# Substitutions in an antibody Fv directed at a bacterial heavy metal transporter

Target, a bacterial heavy metal transporter (possibly a single domain): MKKTYKLENLGCANCANLMGEHISKLDGVSNAKVNFMLSKLTVEVEEGKEVPSKEELQNVIKKIENQCVIL

Starting Fv, with VH and VL each numbered sequentially: VH: EVQLVESGGGLVQPGGSLRLSCAASGFSLDDYFIHWVRQAPGKGLEWVASIYHEENVISYADSVKGRFTISADTSKNTAYLQMNSLRAEDTAVYYCARNLLPVDPDDTDQSGDGMAYWGQGTLVTVSS VL: DIQMTQSPSSLSASVGDRVTITCRASQSVSDGLAWYQQKPGKAPKLLIYSASTLQSGVPSRFSGSRSGTDFTLTISSLQPEDFATYYCQQYHSRPQTFGQGTKVEIK

Co-folded model of the target and the binder:
Amino acid sequence: MKKTYKLENLGCANCANLMGEHISKLDGVSNAKVNFMLSKLTVEVEEGKEVPSKEELQNVIKKIENQCVIL
Amino acid sequence: EVQLVESGGGLVQPGGSLRLSCAASGFSLDDYFIHWVRQAPGKGLEWVASIYHEENVISYADSVKGRFTISADTSKNTAYLQMNSLRAEDTAVYYCARNLLPVDPDDTDQSGDGMAYWGQGTLVTVSS
Amino acid sequence: DIQMTQSPSSLSASVGDRVTITCRASQSVSDGLAWYQQKPGKAPKLLIYSASTLQSGVPSRFSGSRSGTDFTLTISSLQPEDFATYYCQQYHSRPQTFGQGTKVEIK
């Protein structure tokens, strides 16, 4: 399934790309993308898998941009 | 023809308020980021605020956060800048501008482009 | 915030000269950089975006390049109508920031 989140304080386009890359490596995630212009995270998961928790996603994001928050 | 026309500038005392308008024609305001950029007399360009109205994506320069509000009215194809608690350092010509390309929600690699279309500017003078 | 530092602040050149203006970013902005021309009393005009892509309708004597965090606007053969102030602007990181400008005067 696919789930979309708004982000606050997303600061740079390269940071957005890194967030997508790192979230894509989480267990069960088939694809993740961060749209810099729209400040949106989209997460897709494999069949039979659940979307990672908001806390888990937030932890990955904060390691890349400490001030960036999932709303 | 793409056009942006600013209005609403004038002389105001410190602490006062003004609302600037940016009337757009030749394109739908909902498809693009719209920006306010200002230029103090004899100085360079300073970005002030941006809006992508379709998804309510809004940002402000630190110098204006809490005092200025950017908005849009799609029925009038017009963006606005509500300026409150004005200070002498807000004295400038205020331009509205539009990005070259429309926002493509499906293109996550889109990271922006230049401001290709500009209005003529409207002068705001904050003075006693 | 990313600071964009232009050099020189001003220059004088003759018609036909090659003119080079430099803009340095305080940290990486990738190719997220635009150049603008502004004449007195007028709005800025977009010349180049994505560091090196020439905007439609802009004469081919204008070109842009990047080396790391250093960006260059080149006018290969200066024309009388090129008297203006030139600004760079990064749009890679929030907030977007402009350089302080370079004034080009024709001798």
């Amino acid at each position: 399934m696919k789930k979309t989140y708004k982000l606050e304080n997303l600061g740079c386009a390269n940071c957005a790309n890194l967030m997508g890359e790192h979230i894509s490596k989480l267990d069960g995630v088939s694809n993740a993308k961060v749209n810099f212009m729209l400040s949106k995270l989209t997460v897709e998961v494999e069949e039979g898998k659940e979307v990672p928790s908001k806390e888990e996603l937030q932890n990955v994001i904060k390691k890349i941009e400490n001030q960036c928050v999932i709303l | 023809e793409v056009q942006l026309v600013e209005s609403g500038g004038g002389l105001v005392q410190p602490g006062g308020s003004l609302r600037l308008s940016c009337a757009a024609s030749g394109f739908s305001l909902d498809d693009y980021f719209i920006h306010w950029v200002r230029q103090a007399p004899g100085k360079g360009l300073e970005w002030v605020a941006s809006i992508y109205h379709e998804e309510n994506v809004i940002s402000y320069a630190d110098s204006v956060k809490g005092r200025f509000t950017i908005s849009a009215d799609t029925s009038k194809n017009t963006a606005y800048l509500q300026m409150n608690s004005l200070r002498a350092e807000d004295t400038a010509v205020y331009y509205c501008a539009r990005n070259l390309l429309p926002v493509d929600p499906d293109d996550t690699d889109q990271s922006g482009d230049g401001m290709a279309y500009w209005g003529q500017g409207t002068l705001v003078t904050v003075s006693s | 915030d990313i600071q964009m530092t232009q050099s020189p602040s001003s220059l004088s050149a003759s018609v036909g000269d090659r003119v080079t203006i430099t803009c340095r970013a305080s940290q990486s902005v990738s190719d997220g950089l635009a150049w603008y021309q502004q004449k007195p009393g007028k709005a800025p005009k977009l010349l180049i975006y994505s560091a090196s892509t020439l905007q439609s309708g802009v004469p081919s004597r204008f070109s842009g390049s990047r080396s790391g965090t250093d960006f260059t606007l080149t006018i290969s053969s200066l024309q009388p109508e090129d008297f203006a102030t030139y600004y760079c602007q990064q749009y890679h990181s929030r907030p977007q920031t402009f350089g302080q400008g370079t004034k080009v005067e024709i001798k």

None of these antibodies was made or assayed, and all structures and binding effects are predictions.

## CDR-H2 and the light-chain loops

The first candidate combined VH Y52S, E55R, V103L and S111D. Should these be adopted, the target is predicted to be held far more weakly. No reliable pose emerged. In the parent sequence, VH Y52, E55 and V103 lay against target L38, and VH E55 formed a salt bridge with target K40. Removing the aromatic ring and placing a positive charge near the lysine were both plausible causes, but neither was isolated.

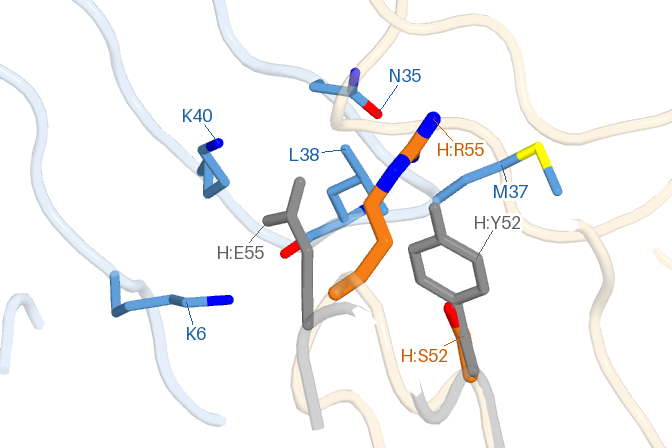
VH E55R and Y52S, with the variant laid onto the earlier pose near target K6, N35, M37, L38 and K40 (old side chains gray, new ones orange, target residues blue). Throughout, dashed lines are the polar contacts of just the one model drawn; some don't hold up in repeat predictions, and the text doesn't count them.

Taken on its own, VL H92N appeared to favor binding in the model, and it entered the parent sequence. The smaller asparagine in CDR-L3 gave up the histidine's packing against target A13 and N14 but kept the main-chain hydrogen bond with A13. Meanwhile, the backbone of VH P105 gained a hydrogen bond to target N35, suggesting that the benefit came from a small adjustment across the interface.

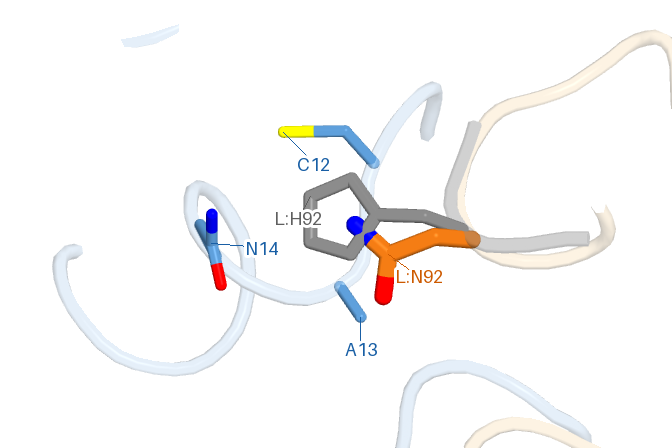
VL H92N beside target C12, A13 and N14.

For VL D31N, the predicted affinity showed no real departure from that of the parent sequence, which was retained. Neither side chain at this CDR-L1 position made a lasting contact with the target, so the lost charge probably had little to act on.

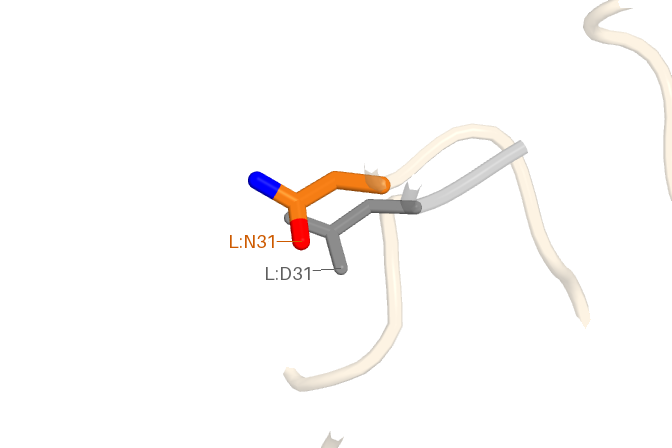
VL D31N, with no target residue close enough to be drawn.

## CDR-H3 and the neighboring loops

Given VH D113Q, the next candidate was expected to roughly equal the parent sequence in binding, and it was not taken forward. Neither aspartate nor glutamine engaged the target steadily from this CDR-H3 position. VH F33 gained packing against target L38, without evident benefit.

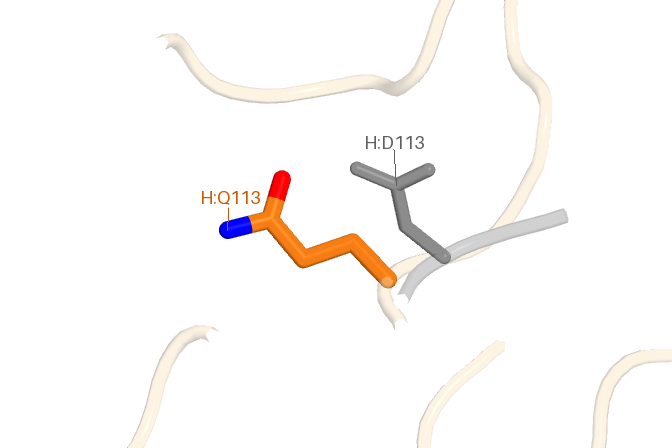
VH D113Q, with no target residue within drawing range.

VH F33I, H53V and P105L, together with VL N92H, likely made the antibody a far looser binder, and the modelled complex was too uncertain to interpret. The set removed the VH F33 ring from target M37, replaced the proline whose backbone bonded to target N35, and reversed the earlier VL substitution. VH H53 had made no stable contact. The decline could not be assigned to any single substitution.

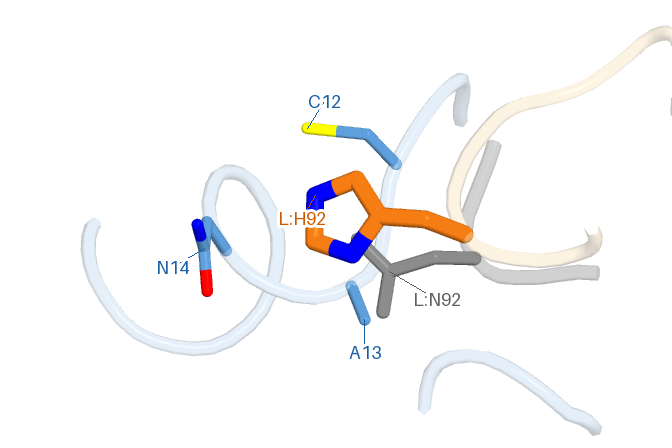
VL N92H near target C12, A13 and N14.

Should VH Y52K and D109N be adopted with VL S93Q and R94E, the target is expected to be held much more weakly. This candidate also lacked a dependable pose. VH D109 and VL S93 had only grazed the target, whereas VH Y52 had rested on target L38. VL R94 had hydrogen-bonded to the backbone of target L10, G11, F36 and M37 and to S39, while packing against G11 and F36. Arginine can donate to several carbonyl oxygens at once and glutamate cannot, which made R94E a likely, though unproven, contributor.

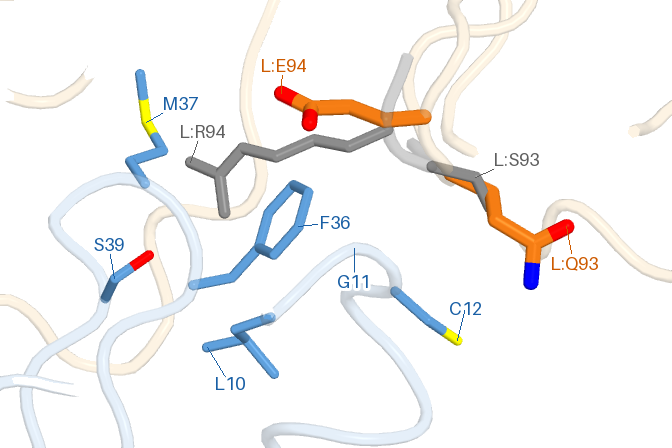
VL R94E and S93Q with target L10, G11, C12, F36, M37 and S39.

Taken together, VH D107S and D113Q with VL S30Y and S93Y appeared to favor modelled binding strongly, and all four entered the parent sequence. Where the light-chain serines had made only glancing contact, VL Y30 packed against target N14 and VL Y93 against target C12. VH Q113 now reached target M37, the backbones of VH S107 and D104 bonded to target N35, and VH F33 and P105 packed against target L38. Packing was lost between VH V57 and target L38, VH T108 and target N35, and VH Q110 and target M37.

The larger tyrosines may have filled space the serines left open, although their contribution was not isolated. Because VH D113Q had been neutral alone, any benefit from it presumably depended on the accompanying substitutions.

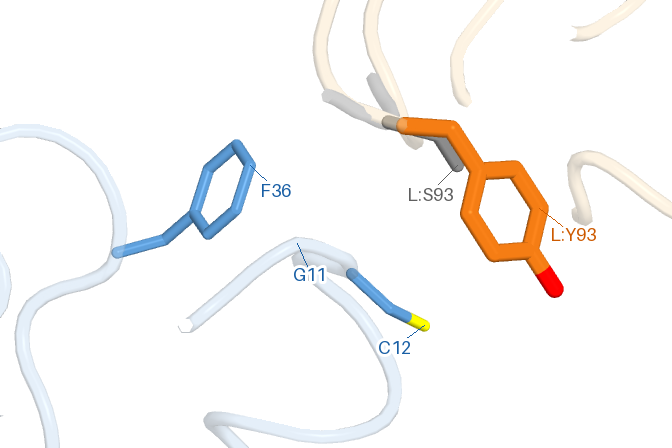
VL S93Y beside target G11, C12 and F36.

## CDR-H3 along the target's strand and helices

The affinity predicted for VH Q110Y was essentially that of the parent sequence, so glutamine stayed. Both side chains packed against target A13, whose small methyl group probably offered little additional surface to a ring.

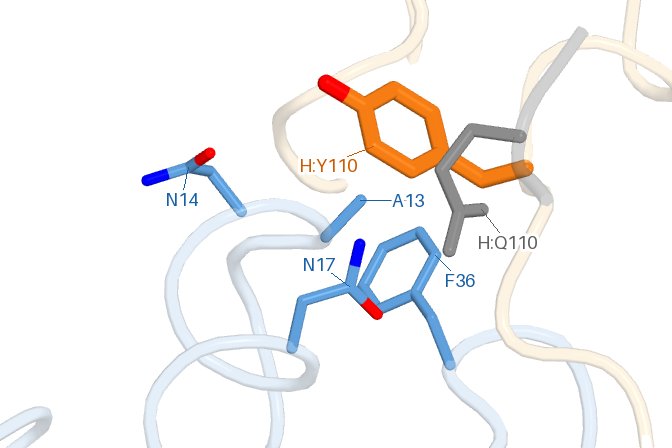
VH Q110Y near target A13, N14, N17 and F36.

Given VH P105L, S107H and T108N with VL Y91F, the candidate was expected to fall far short of the parent sequence in binding. VH L105 still packed against target L38, but the backbone bonds from VH positions 105 and 107 to target N35, and from VH D106 to target K33, disappeared. VH N108 kept contact with target K33 and N17, exchanging a backbone bond to N17 for a bond to the main chain of target V34. VL position 91 remained marginal.

Elsewhere, VH E55 left target L38, and VL R94 traded its bond to the target M37 backbone for one to S39. The pattern suggested a poorer fit of CDR-H3 along the target strand.

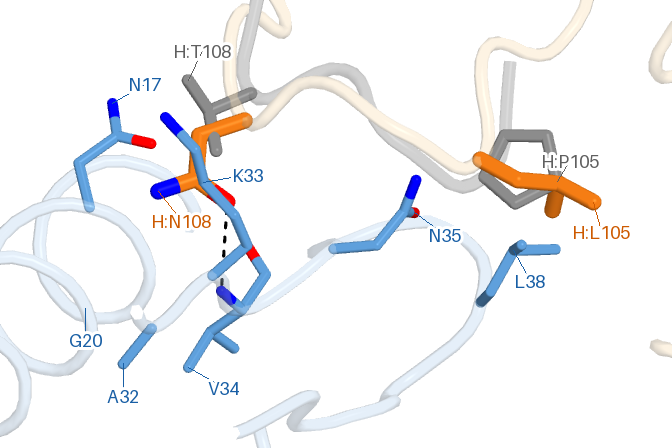
VH T108N and P105L with target N17, G20, A32, K33, V34, N35 and L38.

VH P105V likely made the antibody neither tighter nor looser as a binder, and it was not retained. Valine preserved both the backbone bond to target N35 and the packing against target L38, although VH E55 lost its contact with L38. A compact hydrophobic side chain therefore seemed sufficient without the proline ring.

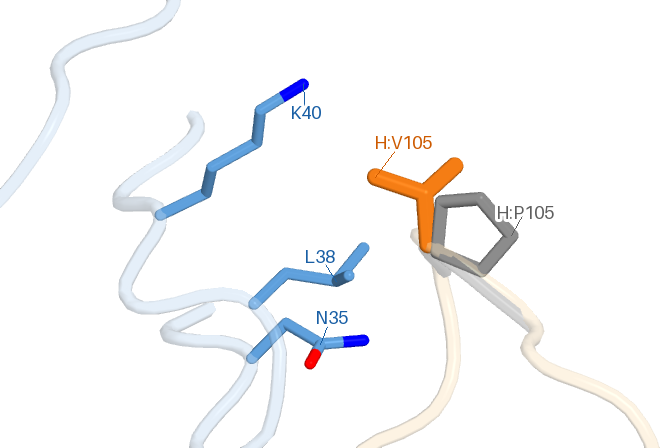
VH P105V beside target N35, L38 and K40.

Should VH D104N and D106P be adopted with VL Y91E and R94P, a far weaker hold on the target is predicted. The pose shifted. VL P94 kept none of the arginine's contacts, VL E91 lost the tyrosine's slight touch on target A13 and F36, and VH P106 lost the backbone bond to target K33. VH P105 left target N35 and L38, and VH E55 also left L38.

VH N104 still bonded to target N35, and new bonds joined VH V103 to N35 and VH Q110 to the backbone of target V34 and F36, apparently without compensating. Proline lacks a backbone NH and restricts loop shape, so either new proline could have contributed.

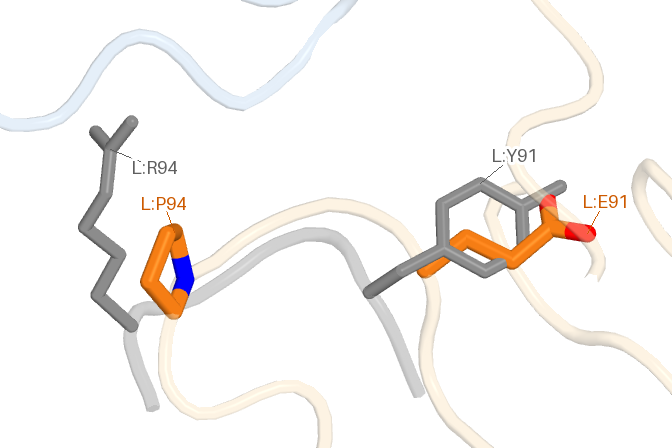
VL R94P and Y91E, with the old binder laid onto the new pose and no target residue close enough to be drawn.

Taken on its own, VH G114A appeared to favor predicted binding, and it joined the parent sequence. Neither residue had a stable target contact. VH T108 gained packing against target N17, while the backbone bonds from VH P105 and S107 to target N35 were lost. The contacts did not readily explain the gain, although alanine may have steadied CDR-H3 by limiting its flexibility.

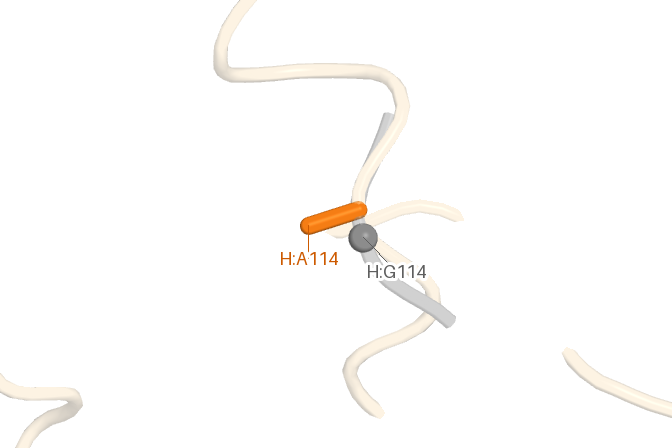
VH G114A, with no target residue near enough to be shown.

## The surfaces around target L38 and A13

With VH Y52W, the computed affinity barely departed from that of the parent sequence, and tyrosine was kept. Tryptophan packed against target L38 as tyrosine had, while VH T108 lost its packing on target N17. Either ring seemed adequate to cover the leucine.

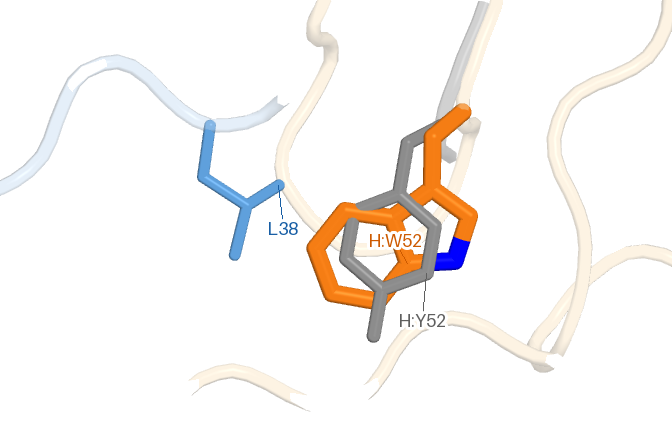
VH Y52W beside target L38.

Given VH F33W, E55W, V103W and Q113I, the candidate was expected to bind far less well than the parent sequence. The model found no trustworthy pose. VH F33, V103 and Q113 had between them covered target F36, M37 and L38, and VH E55 had paired with target K40. Three tryptophans may have crowded this patch, and the salt bridge could no longer form, but these effects were not separable.

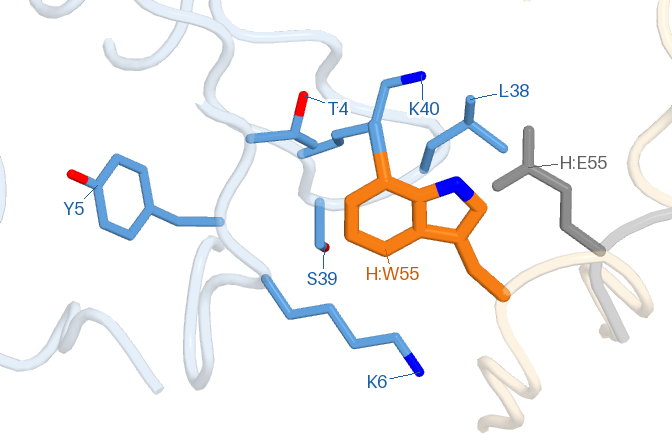
VH E55W with target T4, Y5, K6, L38, S39 and K40.

VH P105L and Q110G with VL N92H and Y93S likely made the antibody a much looser binder, leaving the parent sequence in place. VH L105 no longer reached target L38, and VH G110 lost the glutamine's packing on target A13 and hydrogen bond to N17. VH T108 also lost its packing on N17. VL S93 only brushed target G11 and C12, whereas tyrosine had packed against C12.

VL H92 kept the main-chain bond with target A13 and packed against C12, A13 and N14, but lost the asparagine's bond to the N14 backbone. A new bond from VL Y30 to target N14 seemingly did not offset these dispersed losses.

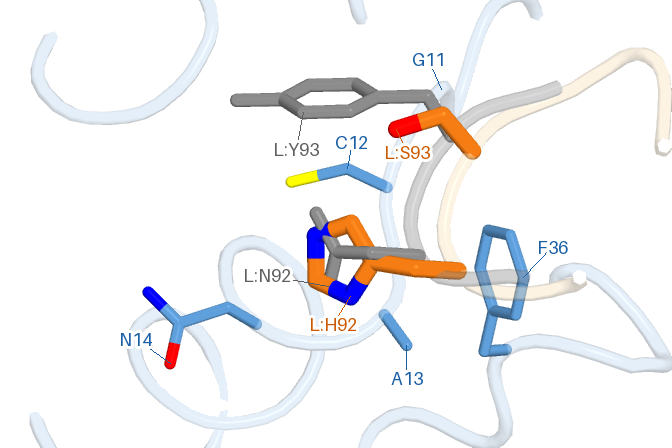
VL N92H and Y93S near target G11, C12, A13, N14 and F36.

## The complete interface

The best design carried VH D107S, D113Q and G114A with VL S30Y, H92N and S93Y. It had a confidently modelled interface and was predicted to bind far better than the starting Fv.

Final sequence: VH: EVQLVESGGGLVQPGGSLRLSCAASGFSLDDYFIHWVRQAPGKGLEWVASIYHEENVISYADSVKGRFTISADTSKNTAYLQMNSLRAEDTAVYYCARNLLPVDPDSTDQSGQAMAYWGQGTLVTVSS VL: DIQMTQSPSSLSASVGDRVTITCRASQSVYDGLAWYQQKPGKAPKLLIYSASTLQSGVPSRFSGSRSGTDFTLTISSLQPEDFATYYCQQYNYRPQTFGQGTKVEIK

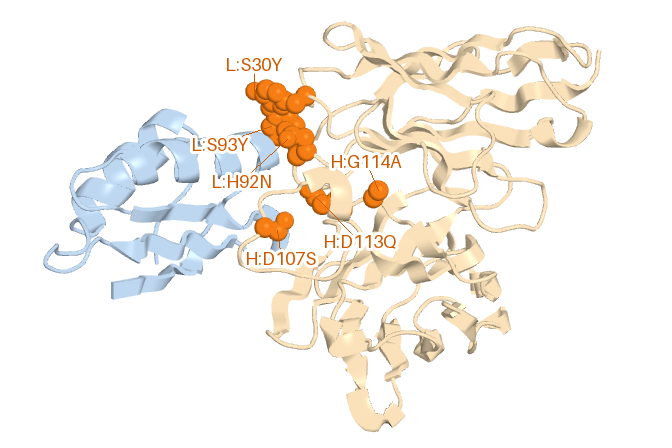
The whole final complex, with the target pale blue, the binder pale orange and side chains that differ from the start as orange spheres.

The predictions favored hydrophobic cover for target M37 and L38, supplied by VH F33, Y52, V103 and P105, with VH Q113 lying against target F36 and M37. Tryptophan was tolerated at VH 52 and valine at VH 105, without gain. The acidic VH E55 complemented target K40. CDR-H3 bonded through the backbones of VH D104, D106 and T108 to target N35, K33 and N17, respectively. VH Q110 met target A13 and N17, and alanine was preferred to glycine at VH 114.

On the light chain, the predictions favored asparagine over histidine at VL 92, bonding to the backbone of target A13 and N14. The tyrosines at VL 30 and 93, favored as part of a set, covered target N14 and C12. VL R94 supplied hydrogen bonds to the target backbone around L10, G11, F36 and M37.

The predictions disfavored every combination that replaced VL R94, replaced VH E55 or F33, put leucine at VH 105, or removed the aromatic ring at VH 52. None of those substitutions was examined alone, so they are best treated as risks to avoid, with their individual costs unknown.